Substitutions in a minibinder against a bacterial DUF6922 domain-containing protein

A tryptophan, with its broad indole ring, stood out in the binding site of this bacterial DUF6922 domain-containing protein, on a mostly helical surface that mixed hydrophobic and charged residues. The binder was a 74-residue minibinder. All structures and effects on binding described here came from a computational model and were not measured.

Target sequence: MTRLISQAVNSSMELPDYVTVLFWDYDVSALVWERHRDLIIQRVLASGTWEAVRWLRGRLGDDALRSWLLQHEGRGLSRRQLRFWQLILDLPAQQVAAWLAQPARQIWEGRVQP

Starting binder sequence: SELEEEIKRTAELIFEKLDRKIEENENDLKKLKGILELIQDFGDSVGGPLSEEKLEELAEKAKKRIKELEEANQ

In silico complex, binder last:
């Protein structure tokens, strides 16, 4: 790699390899944090390795990530992942329990949850 | 490695948070049952940095206190 110019041009738009690998179904050259924030957050939280998660927490911050999870009602996360984030981000216990108790979620967890 | 140490430290933080939650809610039966359910959700999953032995110890601590409260409320 990689000249300083390449990094400077990509610093606001470039995503690390351990993040872009999660987007096998997209043209990753068009993937931009500023426009695809929710998509990137969702995919990293649902499928990211430790490195991808570490990067996301550093870029977004835990307070913003907590707010994002509350706004999106924990959708797309497995039961184990949601309990992990409940503990790490101090999500309200009653709120997480309500999300996990939803009938539609229990049906999906039994069949197709990632 | 630095990554492995960070993962271990996160696991220790999780265990400390769970233990504190049990102690802070030692007289709240509903919250203790919620904490037990949380611990059991971890135990149903494969892999990860969390020691199954530590999770089991925390689960037994919560179960013991739940039993004491249920007997006291009879």
């Amino acid at each position: 790699m990689t000249r300083l110019i390449s990094q400077a041009v990509n610093s606001s738009m470039e995503l690390p390899d351990y993040v872009t690998v999660l987007f096998w179904d997209y043209d990753v050259s068009a993937l931009v944090w500023e426009r695809h924030r929710d998509l990137i957050i969702q995919r990293v939280l649902a499928s990211g390795t430790w490195e991808a998660v570490r990067w996301l927490r550093g870029r977004l911050g835990d307070d913003a990530l907590r707010s994002w999870l509350l706004q999106h009602e924990g959708r797309g996360l497995s039961r184990r992942q949601l309990r992990f984030w409940q503990l790490i981000l101090d999500l309200p216990a009653q709120q997480v329990a309500a999300w996990l108790a939803q009938p539609a979620r229990q049906i999906w967890e039994g069949r197709v949850q990632p | 490695s630095e990554l492995e140490e960070e993962i271990k430290r996160t696991a220790e933080l999780i265990f400390e948070k769970l233990d504190r939650k049990i102690e802070e809610n030692e007289n709240d039966l509903k919250k203790l049952k919620g904490i037990l359910e949380l611990i059991q959700d971890f135990g149903d999953s494969v892999g990860g940095p969390l020691s199954e032995e530590k999770l089991e110890e925390l689960a037994e601590k919560a179960k013991k206190r739940i039993k004491e409260l249920e007997e006291a409320n009879q």

In the starting design, which served as the first lead, binder helix 1 ran from target Trp50 and Arg54 past Phe84 and Ile88 to Asp90. Helix 2 and the loop after it faced target Arg79, Arg80, Arg83, Phe84 and Leu87.

Taken alone, the p.Ile14Tyr variant was predicted to bind the target far less tightly than the starting design. Binder Ile14, in helix 1, had rested against target Phe84 and Ile88, whereas the tyrosine variant could not be placed reliably. A longer, hydroxyl-tipped ring probably did not fit this hydrophobic patch, and Ile14 was retained.

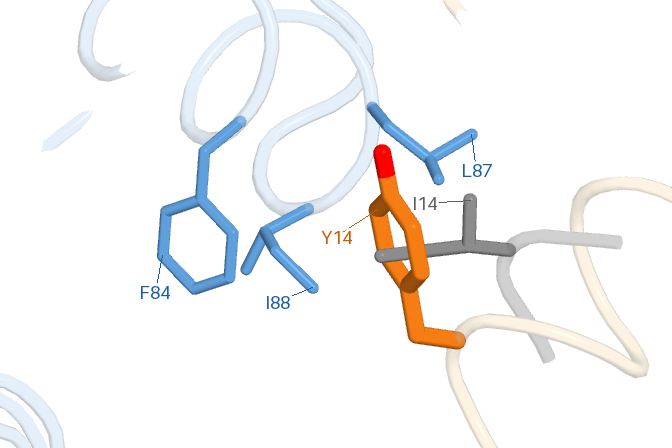
The p.Ile14Tyr substitution beside target Phe84, Leu87 and Ile88, with the old side chain in gray, the new one in orange and target residues in blue. The close-ups each come from a single predicted structure, whose polar contacts are dashed; the text counts only contacts that most of the models share.

For the binder carrying p.Gly48Asp, the modelled association was disfavored relative to the current lead. Binder Gly48, in the loop, had made no consistent contact with the target, and the variant had no dependable bound structure, so contacts did not explain the loss. A charge may have been unwelcome there. The substitution was dropped.

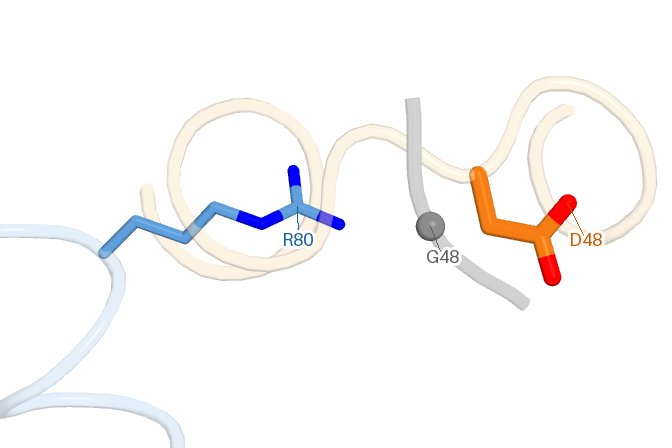
The p.Gly48Asp variant laid onto the earlier design's pose, with target Arg80.

Per the model, p.Ile35Val with p.Asp41Glu probably lowered affinity compared with the current lead. In binder helix 2, Ile35 had no lasting target contact, while Asp41 formed salt bridges with target Arg79 and Arg83. The variant's placement was uncertain. The longer glutamate may have mispositioned the charge, or the smaller valine may have loosened the binder's own packing. Neither was kept.

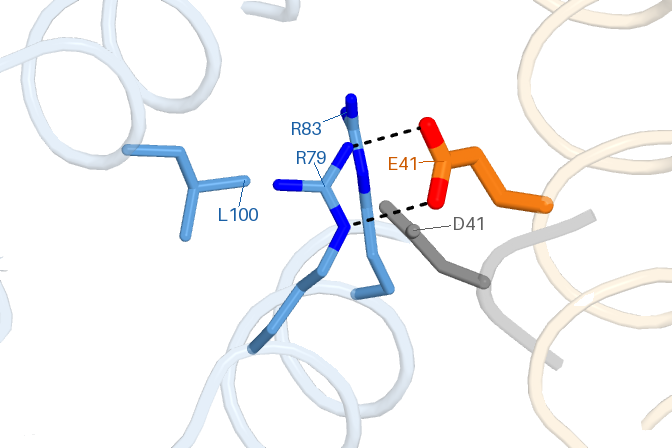
The p.Asp41Glu substitution with target Arg79, Arg83 and Leu100.

Relative to the current lead, p.Leu3Val with p.Phe42Val made the predicted interaction much stronger. In helix 1, binder Val3 touched target Trp50 as leucine had. In the loop, Val42 kept the phenylalanine's contacts with target Arg83, Phe84 and Leu87, while binder Lys21 lost its contact with that leucine. Smaller side chains may have let the surfaces settle together more easily, although this variant could not apportion the credit. Both substitutions were carried forward.

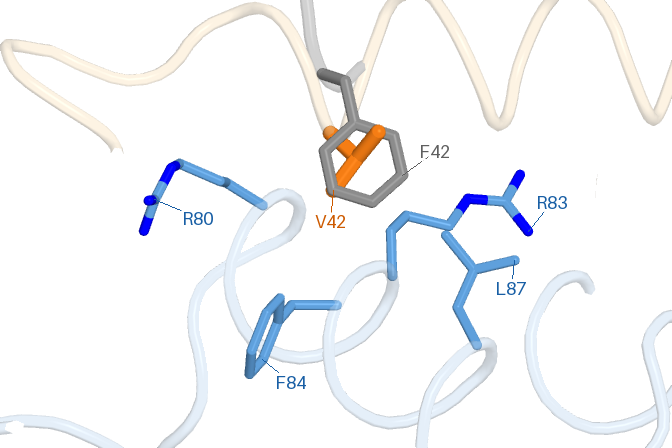
The p.Phe42Val substitution with target Arg80, Arg83, Phe84 and Leu87.

Benchmarked against the current lead, the p.Val46Asn variant ranked lower for predicted binding. Neither residue at this loop position touched the target consistently. Elsewhere, binder Thr10 and Pro49 gained contact with target Phe84, and binder Glu37 lost its salt bridge to target Arg83. The polar amide may therefore have acted indirectly, by shifting the loop or the way the binder sat. Val46 stayed.

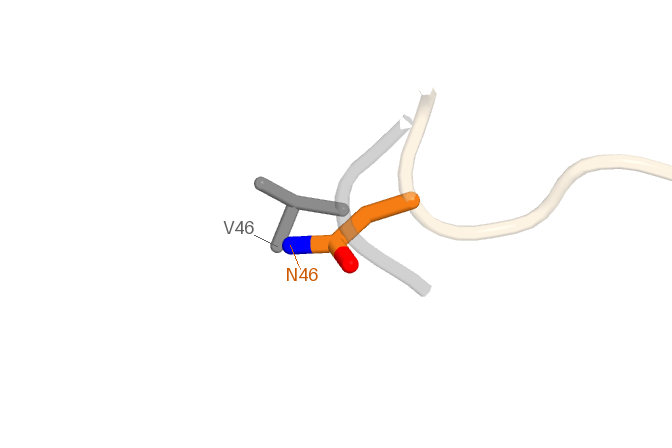
The p.Val46Asn substitution, with no target residue near enough to be drawn.

According to the prediction, the p.Leu38Glu variant bound the target better than the current lead. Binder Leu38, in helix 2, had lain against target Arg83 and Leu87. Glutamate kept the Arg83 contact and exchanged the other for a hydrogen bond to target Gln86, while binder Thr10 reached target Ile88. A carboxylate plausibly suited this polar border of the hydrophobic patch, though the gain could also have reflected a small change in seating. The variant became the current lead.

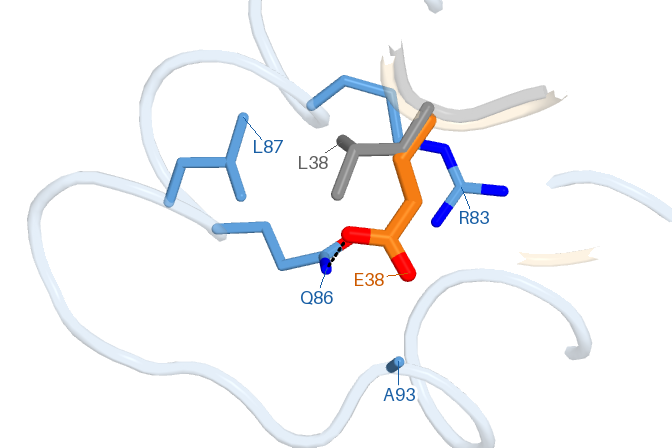
The p.Leu38Glu substitution with target Arg83, Gln86, Leu87 and Ala93.

Taken alone, the p.Val3Leu variant was expected to bind about as tightly as the current lead. Binder Val3 had touched target Trp50 and Arg54, and the restored leucine touched Trp50 and Glu51. Either aliphatic side chain seemed adequate beside the indole, which suggested that p.Phe42Val had supplied most of the earlier joint gain. Val3 remained.

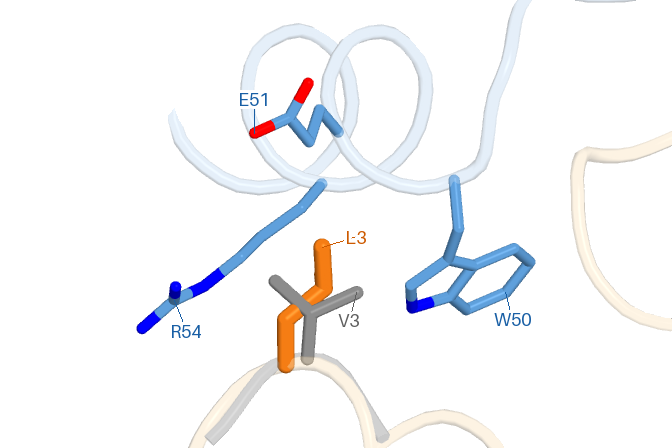
The p.Val3Leu substitution with target Trp50, Glu51 and Arg54.

For the binder carrying p.Lys17Tyr and p.Asp41Arg, the computed association was strongly disfavored relative to the current lead. Binder Lys17, in helix 1, had donated hydrogen bonds to the backbone of target Leu87 and Ile88 and paired with target Asp90. Binder Asp41 had paired with target Arg79 and Arg83. No reliable complex emerged for the variant. Losing the lysine's charge and setting an arginine among arginines could each have done harm, and both substitutions were discarded.

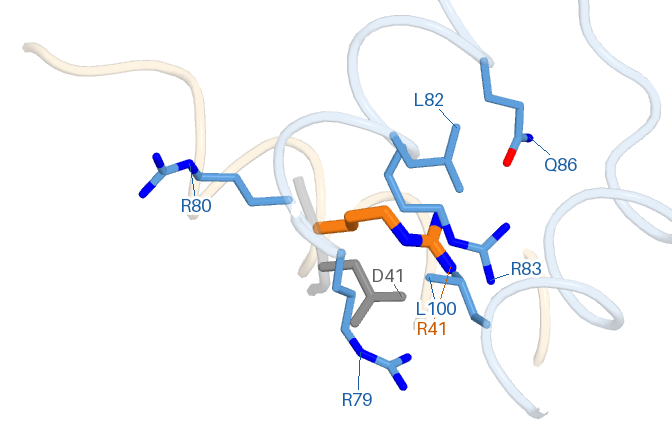
The p.Asp41Arg substitution, with the variant laid onto the earlier design's pose near target Arg79, Arg80, Arg83 and Gln86.

Per the model, p.Glu2Asp probably left affinity about level with the current lead. At the start of binder helix 1, both glutamate and aspartate formed a salt bridge with target Arg54. A flexible arginine could presumably reach either acid, making side-chain length unimportant here. Glu2 was retained.

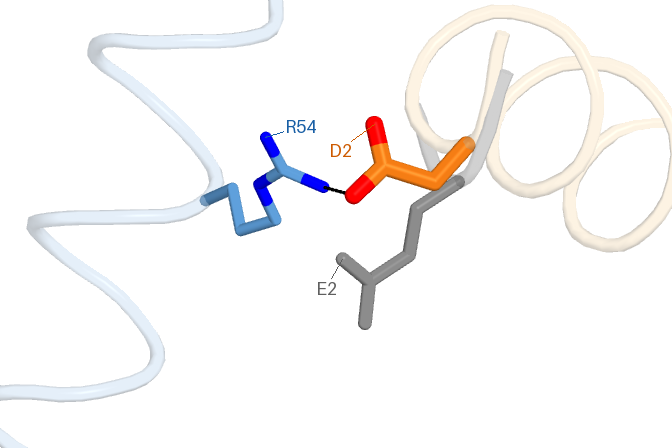
The p.Glu2Asp substitution with target Arg54.

Relative to the current lead, p.Lys17Tyr made the modelled interaction much weaker. The variant had no trustworthy bound position, even with binder Asp41 intact. Tyrosine probably could not replace an ammonium group that served both the backbone carbonyls of target Leu87 and Ile88, at the end of a helix, and the carboxylate of target Asp90. This substitution sufficed for a large loss, leaving the separate effect of p.Asp41Arg unknown. Lys17 stayed.

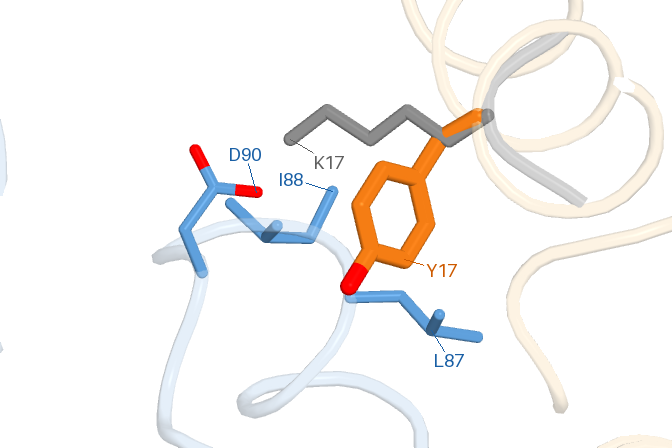
The p.Lys17Tyr variant laid onto the earlier design's pose, with target Leu87, Ile88 and Asp90.

Benchmarked against the current lead, the variant with p.Val3Glu and p.Leu18Ile ranked lower for computed binding. In helix 1, binder Glu3 kept the valine's contact with target Trp50 but not with Arg54, and Ile18 met target Leu87 as leucine had. Binder Thr10 gained contact with target Phe84. An acid may have been a poorer partner for the indole, or the beta-branched isoleucine a poorer fit in the helix. The effects were not separated, and neither change was kept.

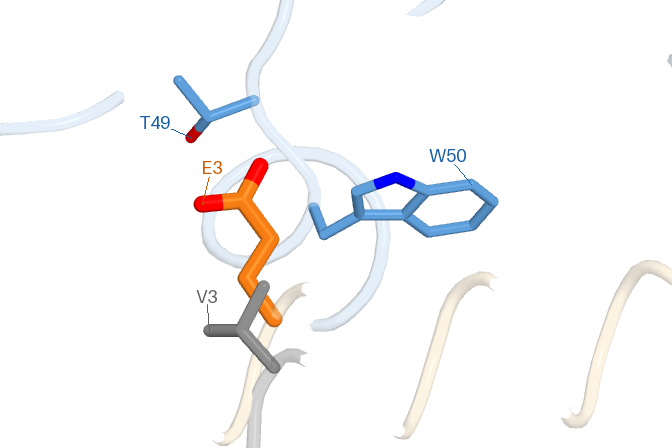
The p.Val3Glu substitution, with the old binder laid onto the new pose beside target Thr49 and Trp50.

According to the prediction, the variant with p.Glu6Tyr and p.Ser45Tyr bound much as the current lead did. In helix 1, binder Tyr6 still lay against target Trp50 and Arg54, but traded the glutamate's salt bridge with Arg54 for a hydrogen bond to target Arg57. In the loop, binder Ser45 had only grazed target Arg80, whereas Tyr45 pressed against Arg80, Gln81 and Phe84. Binder Val3 exchanged target Trp50 for Glu51, and binder Thr10 reached target Phe84. The added packing may simply have offset what was lost, and the current lead stood.

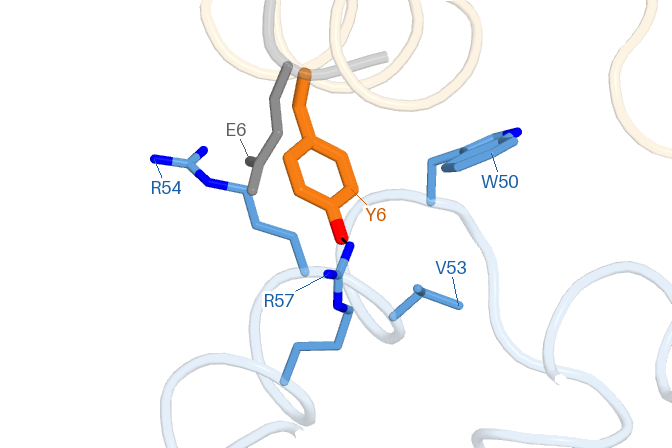
The p.Glu6Tyr substitution with target Trp50, Val53, Arg54 and Arg57.

Taken alone, the p.Gly48Val variant was predicted to bind more tightly than the current lead. Where the binder's glycine had made no lasting contact, valine lay against target Trp50 and Phe84. Binder Glu38 also gained packing with target Gln86, binder Ser45 with target Phe84, and binder Val46 with the target's own Gly48. A compact hydrophobic group probably helped seat the loop on the aromatic rings, as the charged aspartate tried earlier could not. This variant became the current lead.

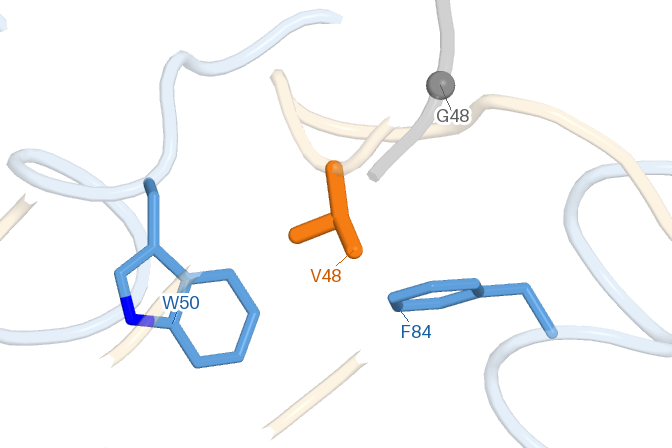
The p.Gly48Val substitution with target Trp50 and Phe84.

For the binder carrying p.Glu38Leu, the predicted association was on par with the current lead. The restored leucine kept contact with target Arg83 and Gln86, gave up the hydrogen bond and added target Leu87. Binder Lys17 also gained packing with Leu87, while binder Glu37 lost its salt bridge to target Arg83. Hydrophobic contact apparently balanced the polar losses, so the earlier advantage of glutamate seemed to depend on the surrounding sequence. Glu38 was kept.

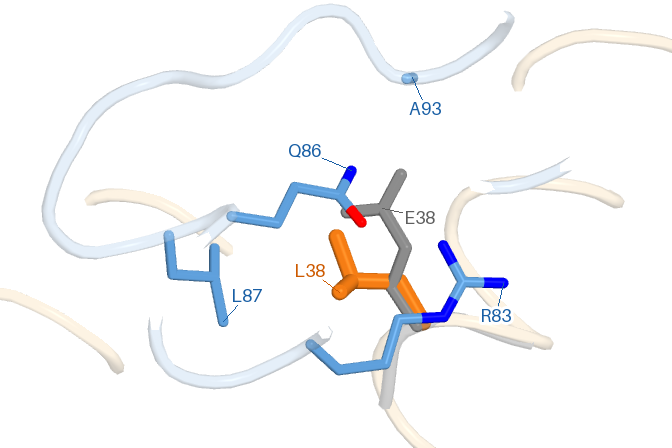
The p.Glu38Leu substitution with target Arg83, Gln86, Leu87 and Ala93.

Per the model, p.Lys17Met with p.Val42Asp probably lowered affinity far below that of the current lead. No dependable arrangement of the complex was found. Methionine lacked the charge and donors that binder Lys17 had offered to target Asp90 and the nearby backbone. Aspartate put a charge where binder Val42 had met target Arg83 and the hydrophobic Phe84 and Leu87. Either could have caused the loss, and neither was carried forward.

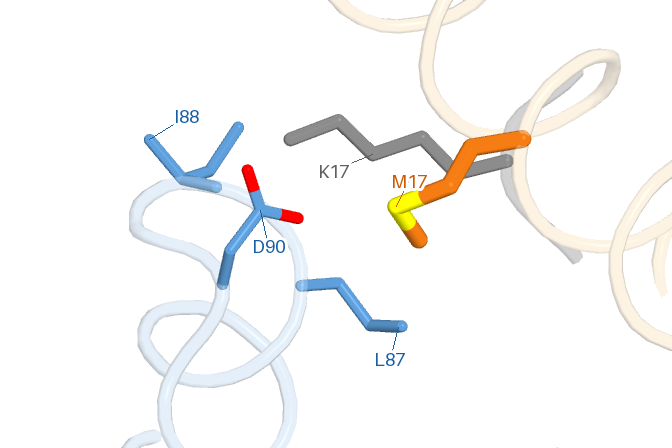
The p.Lys17Met substitution, with the variant laid onto the earlier design's pose near target Leu87, Ile88 and Asp90.

Relative to the current lead, p.Val48Ile made the computed interaction neither appreciably stronger nor weaker. Binder Ile48 met target Trp50 and Phe84 just as valine had, and binder Glu6 gained packing against Trp50. The site appeared to accommodate the extra carbon without rewarding it, so Val48 remained.

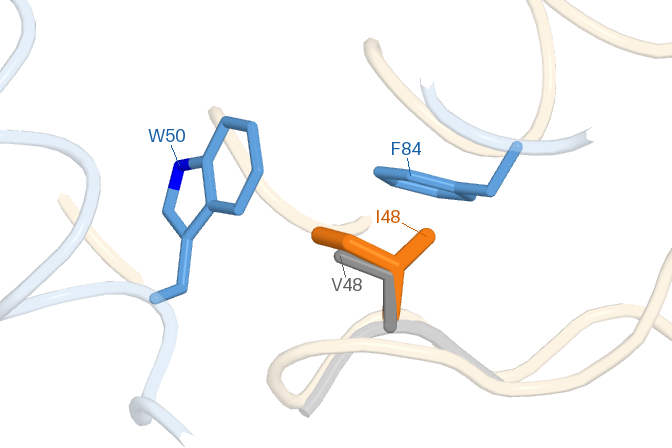
The p.Val48Ile substitution with target Trp50 and Phe84.

The best design overall carried p.Leu3Val, p.Leu38Glu, p.Phe42Val and p.Gly48Val. It ranked far above the starting design for predicted binding, and its interface was modelled with confidence.

Final binder sequence: SEVEEEIKRTAELIFEKLDRKIEENENDLKKLKGILEEIQDVGDSVGVPLSEEKLEELAEKAKKRIKELEEANQ

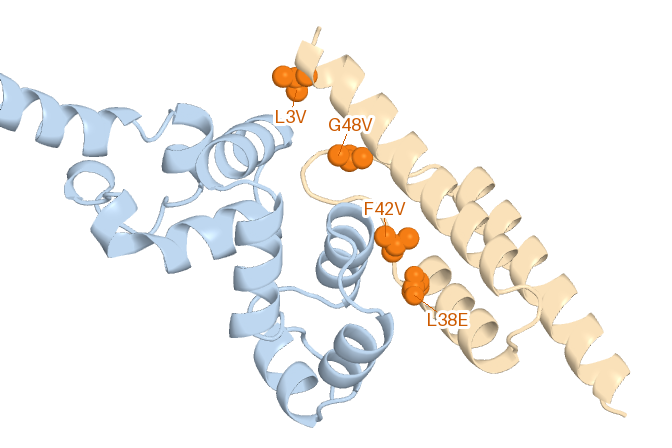
The whole final complex, with the target in pale blue, the binder in pale orange and side chains that differ from the start as orange spheres.

The predictions favored compact aliphatic side chains over the target's hydrophobic stretch of Trp50, Phe84, Leu87 and Ile88. On the binder, that meant valine or leucine at position 3, isoleucine at 14, valine at 42, and valine or isoleucine at 48. Binder Leu18 also covered target Leu87. Binder Val46 ended up against target Gly48, Trp50, Val53, Phe84 and Trp85, with a backbone hydrogen bond to Trp50.

Around that center, the predictions favored complementary charges: binder Lys17 for target Asp90 and the neighboring backbone, binder Asp41 for target Arg79 and Arg83, and either acid at position 2 for target Arg54. Binder Glu6 and Glu37 added salt bridges, and position 38 accepted glutamate or leucine once Val48 was present. The single substitutions to avoid were tyrosine at 14 or 17, asparagine at 46 and aspartate at 48. Glutamate at 3, methionine at 17, isoleucine at 18, valine at 35, glutamate or arginine at 41 and aspartate at 42 were disfavored in pairs, so their individual costs remained uncertain. Adding tyrosines at 6 and 45 together brought new contacts but no predicted gain.